# Mutating a minibinder against bacterial acylphosphatase

The starting design is a 91-residue minibinder that lays its first and third helices against a bacterial acylphosphatase.

Target: MSPDKVAAHIIISGVVQGVGFRYFVYRKAGEYNLKGYVRNLYNEDVEIEVEGDKGMILDFIKDLKIGPRSAHVTGVNIEWKEFENSYPDFQIKF

Starting binder: FDLEKMSEGELREERRQLIAFLRDLASDALADVVQEAEGNQDFIQQGKDVKAKAEALVPTADPAQLIQLHKELIADFDVVMDKIDAAKAAQ

Predicted complex (target, then binder):
């Protein structure tokens, strides 16, 4: 049973574009059975929406703070939200 | 005016955006493969081959084919990454 499904809107700041970060996020979301998306923002941040088991999202966020080797994460902003079953899969978006 | 069919200009722009996204995604995923391969040249070359295969199909692909190519690109990189993960687990 997965009693505590939630959602989160996450903004990652730092050296996080052009360093394999979006594919890294996509792989990690699959590992934790999370749905949502990742995309680059114009201001050079990375935006992520995820939904799924809260414990898995927390572990996902720990991995995002590390990032792939070439990335340098300097900030992680998390807005927790209610689970609305909004996403059928996890995708990399424009 | 209407909107039942995309104009030639709209189709050209959609194609351009899909190509840019495909190349950006391929570069991003290859960077992750290279990092995770930890100097294993066979895995690095497999990642490069995945990227090259996808890019070779771009000149002849329409927008629907480009959308499918993005999906195949992700799937092909996943195969390489799964091999890398399995090799690390056996260490």
């Amino acid at each position: 049973m997965s009693p505590d499904k939630v959602a989160a809107h996450i903004i990652i700041s730092g050296v996080v574009q052009g360093v394999g970060f979006r594919y890294f996020v996509y792989r990690k979301a699959g590992e934790y059975n999370l749905k949502g998306y990742v995309r680059n923002l114009y201001n050079e941040d990375v935006e992520i929406e995820v939904e799924g088991d809260k414990g898995m999202i927390l572990d996902f966020i720990k991995d995002l703070k590390i990032g792939p080797r070439s990335a340098h994460v300097t900030g992680v902003n998390i807005e927790w939200k209610e689970f609305e079953n909004s996403y059928p899969d996890f995708q990399i978006k424009f | 005016f209407d909107l039942e069919k995309m104009s030639e200009g709209e189709l050209r722009e959609e194609r351009r955006q899909l190509i840019a996204f495909l190349r950006d995604l391929a570069s991003d995923a290859l960077a992750d493969v290279v990092q995770e391969a930890e100097g294993n040249q066979d895995f690095i070359q497999q990642g490069k081959d995945v990227k090259a295969k996808a890019e070779a199909l771009v000149p002849t692909a329409d927008p629907a084919q480009l959308i499918q190519l993005h999906k195949e690109l992700i799937a092909d990189f996943d195969v390489v990454m799964d091999k890398i993960d399995a090799a690390k687990a056996a260490q």

All structures and binding outcomes here are predicted, not measured.

Along binder helix 1, Phe21 and Leu25 meet the target's tail, Ile92 to Phe94. Binder Asp24 and Asp28 pair with target Arg22, and Asp28 also hydrogen bonds to the nearby target backbone. Binder Ala29 and Asp32 rest against target Tyr23, while binder Gln35 reaches the target loops holding Val19, Arg69 and Ser70. Helix 3 covers target Tyr23 and Tyr26 and offers its Asp78, Asp82 and Asp85 to target Arg27.

## Asp28Leu + Asp32Ala

Asp28Leu + Asp32Ala is predicted to diminish binding sharply relative to the start. The mutant cannot be placed reliably, so its contacts are unknown. Leucine cannot reproduce the salt bridge and hydrogen bonds of binder Asp28, a plausible cause, though Asp32Ala may contribute.

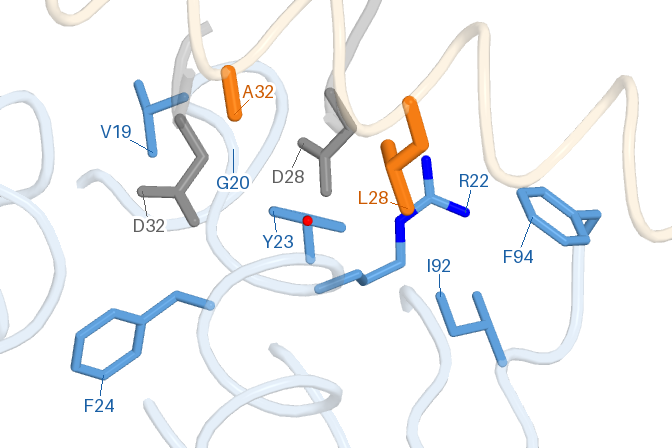
Asp28Leu + Asp32Ala near target Gly20, Arg22 and Tyr23, with old side chains gray, new ones orange and target residues blue. These views use one predicted model apiece and draw its polar contacts as dashes; the text follows the consensus of the predictions, so the two can differ.

## Ala31Ile

Ala31Ile is predicted to boost binding greatly. Alanine only grazes target Val19 and Gly20, whereas isoleucine settles against both, probably burying more of this nonpolar loop. Binder Gln17, His70 and Ile74 also gain contacts with the target's tail. This mutant becomes the current lead.

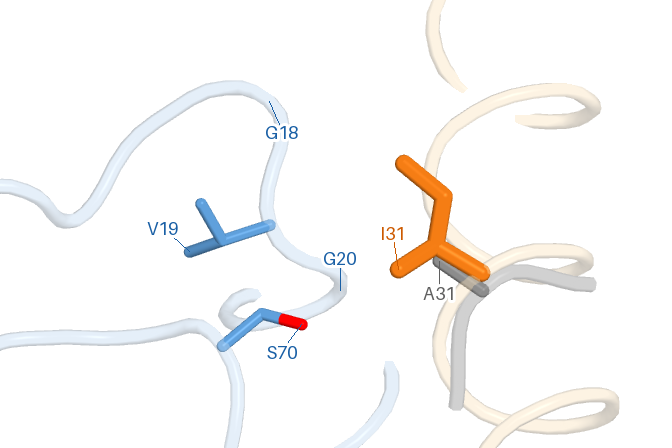
Ala31Ile beside target Val19 and Gly20.

## Phe1Tyr + Gln17Val

Phe1Tyr + Gln17Val leaves predicted affinity about the same. Binder Val17 touches target Phe94 as the glutamine does, while Tyr1 gives up the phenylalanine's contact with that ring. Neither mutation is kept.

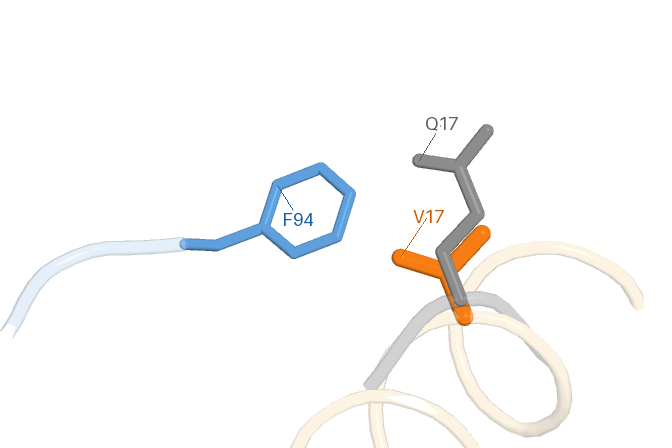
Gln17Val next to target Phe94.

## Phe21Tyr + Asp78Thr

With Phe21Tyr + Asp78Thr, predicted affinity is much lower. Binder Tyr21 adds a hydrogen bond to the backbone of target Ile92. Binder Thr78 still bonds to target Tyr23 but loses target Tyr26 and Arg27, and binder Asp82 and Asp85 lose their salt bridges too. The lost charge pairing may outweigh the new bond, so the current lead stands.

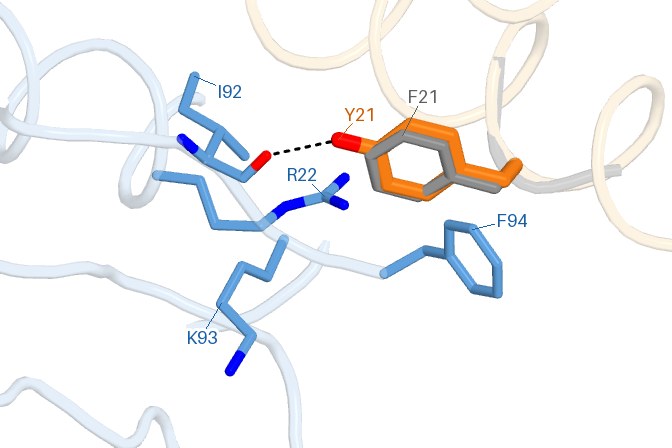
Phe21Tyr with target Ile92, Lys93 and Phe94.

## Phe21Trp + Ile31Tyr + Ile74Met

Phe21Trp + Ile31Tyr + Ile74Met is expected to hurt badly, and is dropped. Binder Trp21 keeps target Phe94 but not Lys93, binder Tyr31 trades target Gly20 for Ser70, and binder Met74 adds target Tyr23. Binder Gln35 and His70 lose hydrogen bonds to the target backbone, so the larger rings may be unsettling both ends of the interface.

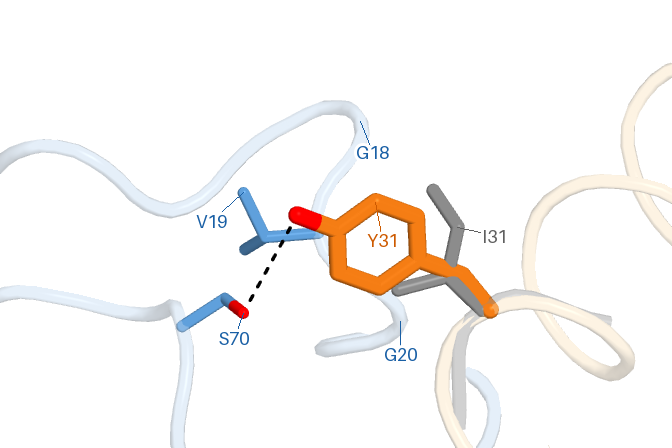
Ile31Tyr among target Val19, Gly20 and Ser70.

## Glu8Pro + Glu14Leu + Phe21Tyr

Glu8Pro + Glu14Leu + Phe21Tyr is expected to enhance affinity. Binder Leu14 lies against target Phe94, which the glutamate hardly reaches, and binder Leu18 joins it. Tyr21 again bonds to the backbone of target Ile92, while binder Pro8 makes no lasting contact. A more hydrophobic setting for the target's terminal ring is a reasonable explanation, though no mutation is isolated.

All three enter the current lead. Tyr21's presence here suggests that Asp78Thr is the costly half of the earlier pair.

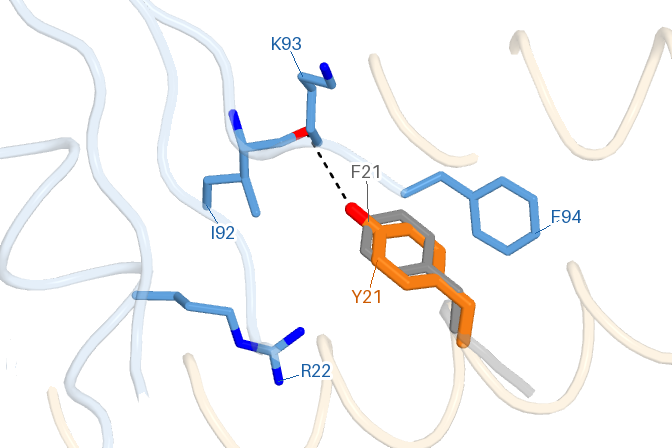
Phe21Tyr facing target Arg22, Ile92, Lys93 and Phe94.

## Ile31Thr + Gln35Asp + Asp78Ala

The predicted effect of Ile31Thr + Gln35Asp + Asp78Ala is strongly negative. Binder Thr31 still meets target Val19 and Gly20, with less nonpolar surface to offer, and binder Asp35 still engages target Arg69 and Ser70. Binder Ala78 forfeits the side-chain hydrogen bonds to target Tyr23 and Tyr26. Either loss could matter, and the set is discarded.

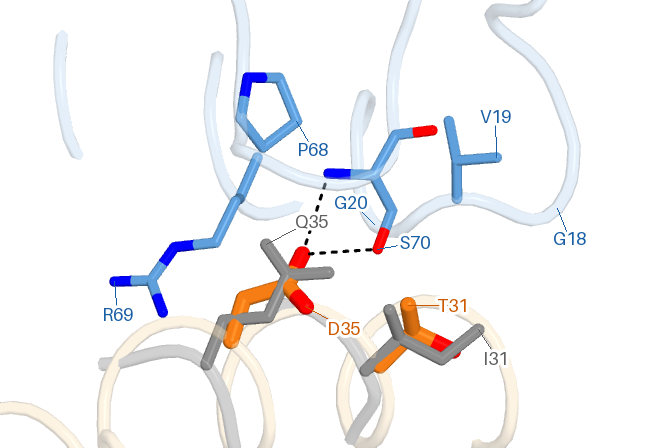
Gln35Asp + Ile31Thr near target Val19, Gly20, Arg69 and Ser70.

## Leu18Glu + Asp32Asn + Asp78Leu

Leu18Glu + Asp32Asn + Asp78Leu is expected to reduce affinity substantially. Binder Glu18 scarcely reaches target Phe94, and binder Phe1, Leu14 and Gln17 let go of it too, as if charge disrupts the cluster. Binder Asn32 turns a salt bridge with target Arg27 into a hydrogen bond, and the Leu78 side chain cannot bond to the target tyrosines. None is carried forward.

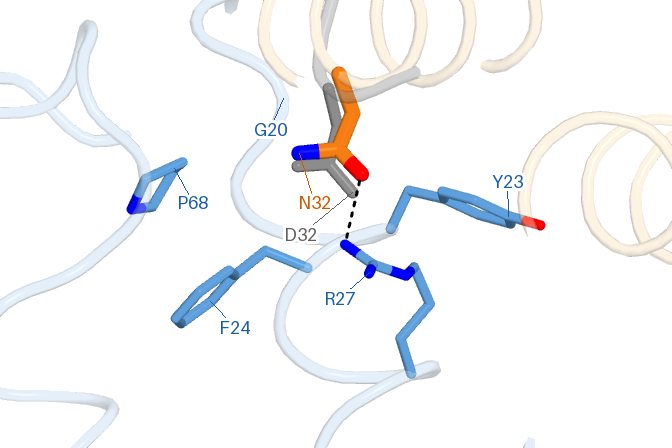
Asp32Asn beside target Tyr23, Phe24 and Arg27.

## Val33Ile

Val33Ile has an essentially neutral predicted effect. Either side chain leans on target Tyr23, so the extra carbon seems to add little. Binder Tyr21 loses its bond to target Ile92 at no evident cost. The current lead keeps valine.

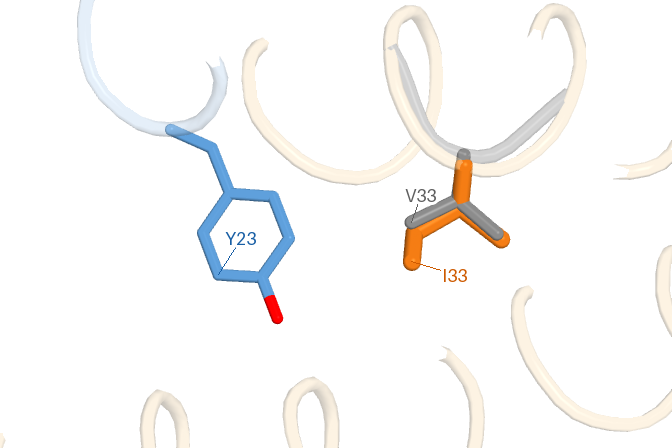
Val33Ile against target Tyr23.

## Asp32Tyr + Phe77Tyr

Asp32Tyr + Phe77Tyr is expected to help. Binder Tyr32 gives up a salt bridge to target Arg27 and a bond to the backbone of target Phe24, but spans target Gly20, Tyr23, Phe24 and now Pro68. Binder Asp78 regains its pairing with that arginine. Binder Tyr77 meets target Tyr23 just as phenylalanine does, so the broader packing at 32 is the likelier, though unproven, cause. Both mutations join the current lead.

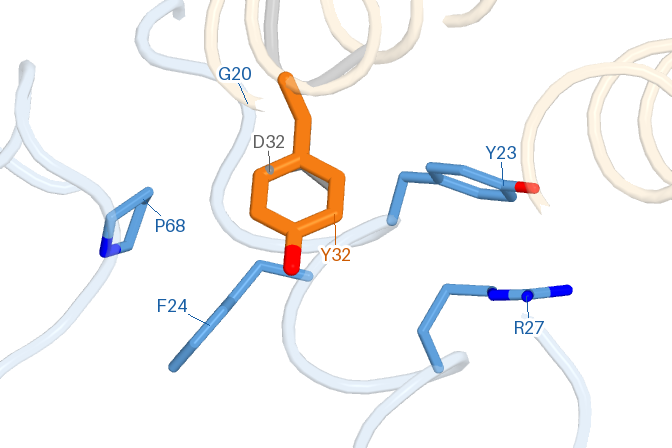
Asp32Tyr among target Gly20, Tyr23, Phe24, Arg27 and Pro68.

## Phe1Ile + Tyr32Arg + Asp78Ser

Predicted affinity is far lower for Phe1Ile + Tyr32Arg + Asp78Ser. No trustworthy bound arrangement emerges, so new contacts cannot explain it. Removing two aromatic rings and making the binder more positive near target Arg27 are both plausible liabilities. The current lead is unchanged.

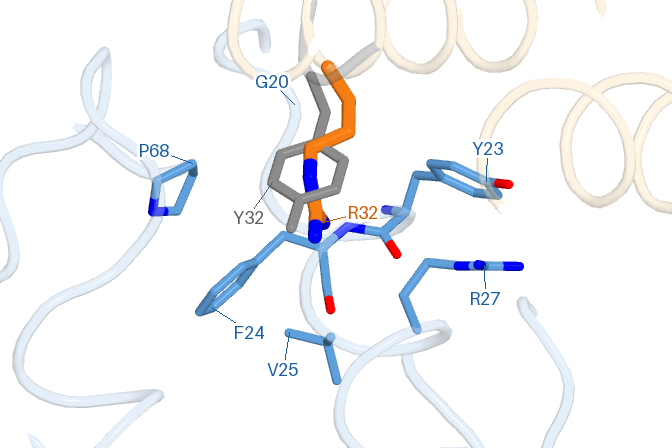
Tyr32Arg laid onto the current lead's pose, near target Tyr23, Phe24, Arg27 and Pro68.

## Tyr21Phe + His70Trp + Asp78Tyr

Tyr21Phe + His70Trp + Asp78Tyr is predicted to diminish binding, and is set aside. Binder Phe21 preserves the contacts with target Lys93 and Phe94, and binder Trp70 adds its own. Binder Tyr78 lies on target Tyr26 and Arg27 without the aspartate's salt bridge or side-chain hydrogen bonds. Extra packing apparently does not compensate.

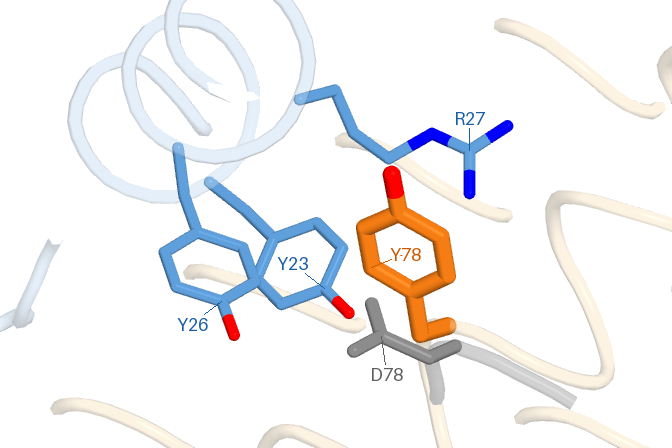
Asp78Tyr with target Tyr23, Tyr26 and Arg27.

## Phe1Leu + Asp28Met + Asp85Gln

For Phe1Leu + Asp28Met + Asp85Gln, the predicted effect is negative. Binder Asp28 bonds to the backbone of target Gly18, Val19 and Gly20 and pairs with target Arg22; methionine only fills the space. Binder Leu1 also loses target Phe94, and binder Gln85 loses the salt bridge to target Arg27, so the cost may be shared. The current lead stays.

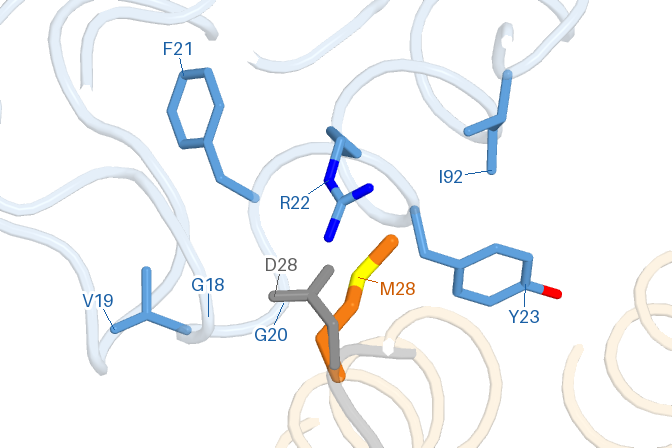
Asp28Met beside target Gly18, Val19, Gly20 and Arg22.

## Gln17Ile + Asp28Leu

Gln17Ile + Asp28Leu is expected to reduce affinity severely, and is not kept. Binder Ile17 leaves target Phe94. Binder Leu28 touches a broad patch, including target Gly20, Arg22 and Ile92, but makes none of the aspartate's polar bonds. Covering target backbone without supplying a hydrogen-bond partner is probably costly, which fits every replacement tried at 28.

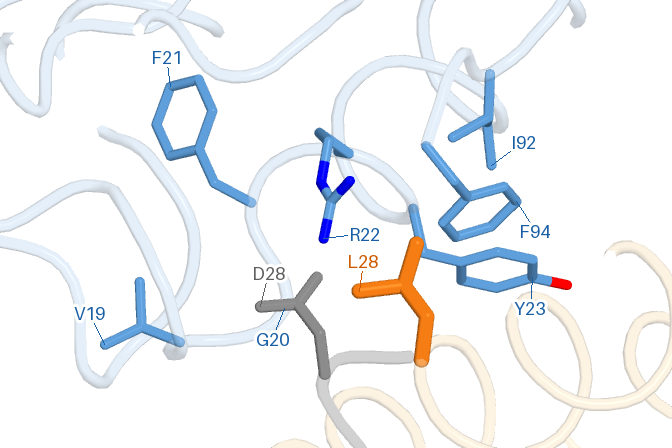
Asp28Leu among target Gly20, Arg22, Tyr23, Ile92 and Phe94.

## Tyr21Ile + Ala29His + Val33Ile

Tyr21Ile + Ala29His + Val33Ile gives lower predicted affinity than the current lead, which stays. Binder Ile21 loses target Lys93, and binder His29 reaches target Ile92 as binder Leu25 loses it. Since Val33Ile alone is neutral in an earlier background, suspicion falls on the other two.

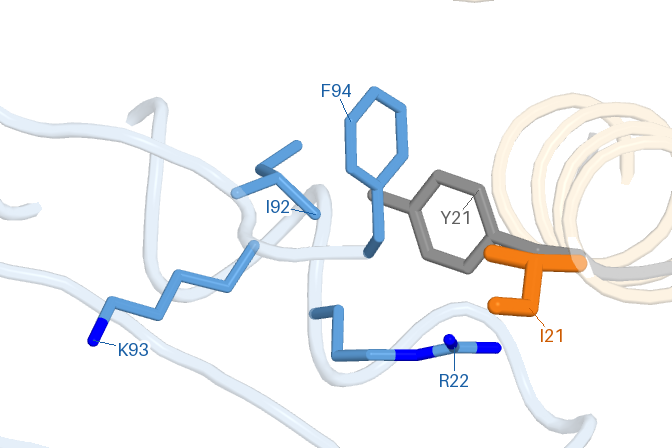
Tyr21Ile near target Ile92, Lys93 and Phe94.

## Asp24Ser + Asp78Glu

Asp24Ser + Asp78Glu is expected to hurt. Binder Ser24 holds target Arg22 by a hydrogen bond instead of a salt bridge. Binder Glu78 retains the pairing with target Arg27 but no longer bonds to target Tyr26. The missing charge, the longer acid or both could be responsible, and neither is adopted.

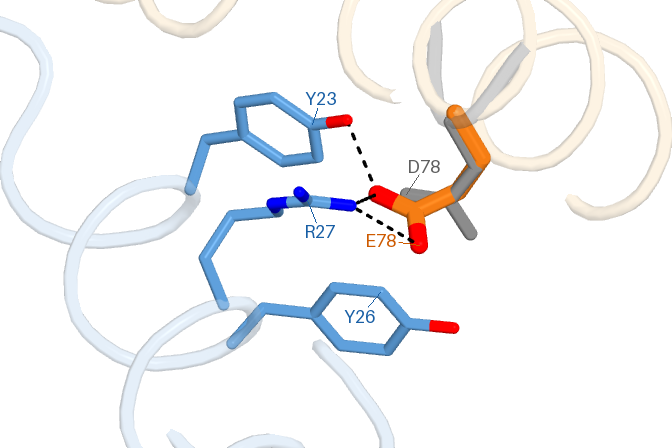
Asp78Glu facing target Tyr23, Tyr26 and Arg27.

## Asp78Ala + Met81Tyr

Asp78Ala + Met81Tyr is predicted to diminish binding greatly. Binder Ala78 loses target Tyr23 and Tyr26 and only brushes Arg27. Binder Tyr81 covers the same target residues as methionine, Tyr23 and Arg27, and seemingly cannot replace the lost polar network. The pair is dropped.

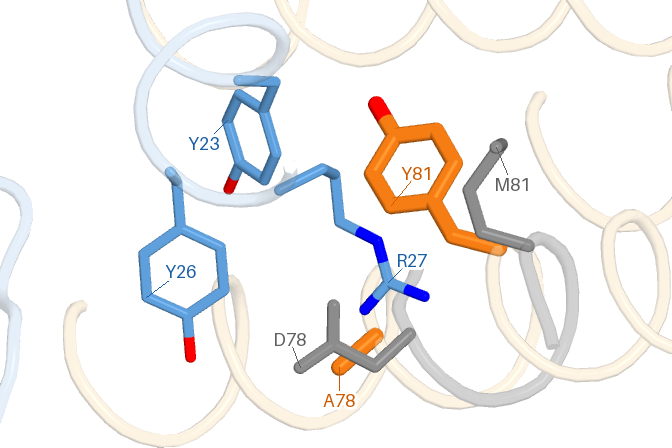
Asp78Ala + Met81Tyr beside target Tyr23, Tyr26 and Arg27.

## The resulting design and what the target wants

The best design overall carries Glu8Pro + Glu14Leu + Phe21Tyr + Ala31Ile + Asp32Tyr + Phe77Tyr, and its predicted affinity is much higher than the start's.

Final binder: FDLEKMSPGELRELRRQLIAYLRDLASDALIYVVQEAEGNQDFIQQGKDVKAKAEALVPTADPAQLIQLHKELIADYDVVMDKIDAAKAAQ

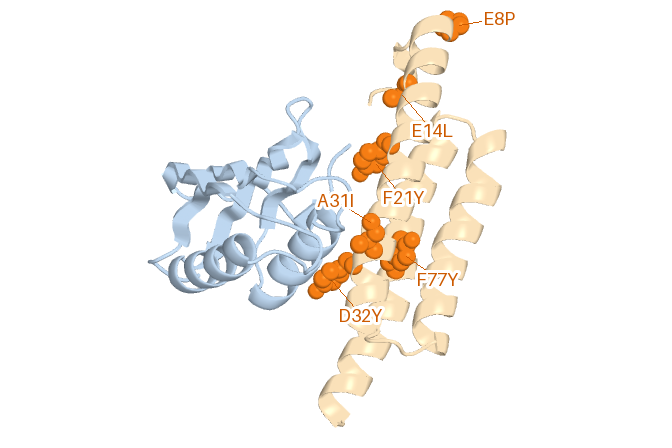
The final complex, with the target pale blue, the binder pale orange and side chains that differ from the start as orange spheres.

The predictions favor aspartates at binder positions 28 and 78. The first engages the target's Gly18 to Gly20 backbone and Arg22, and the second links target Tyr23, Tyr26 and Arg27. Every mutant replacing either fares worse, although each also carries other mutations. Binder Asp24, Asp82 and Asp85 supply further charge opposite the arginines.

Around these acids, the predictions favor well-fitted nonpolar surface. Isoleucine at binder 31, against target Val19, is the one gain isolated by a single mutation. Combined mutants support an aromatic ring at binder 32, between target Phe24 and Pro68, and a ring at binder 21 with leucines at 14 and 18 around target Phe94.

They disfavor trading either central aspartate for hydrophobic bulk, even when packing grows. More tentatively, they argue against charge at binder 18, arginine at 32, and threonine or tyrosine at 31.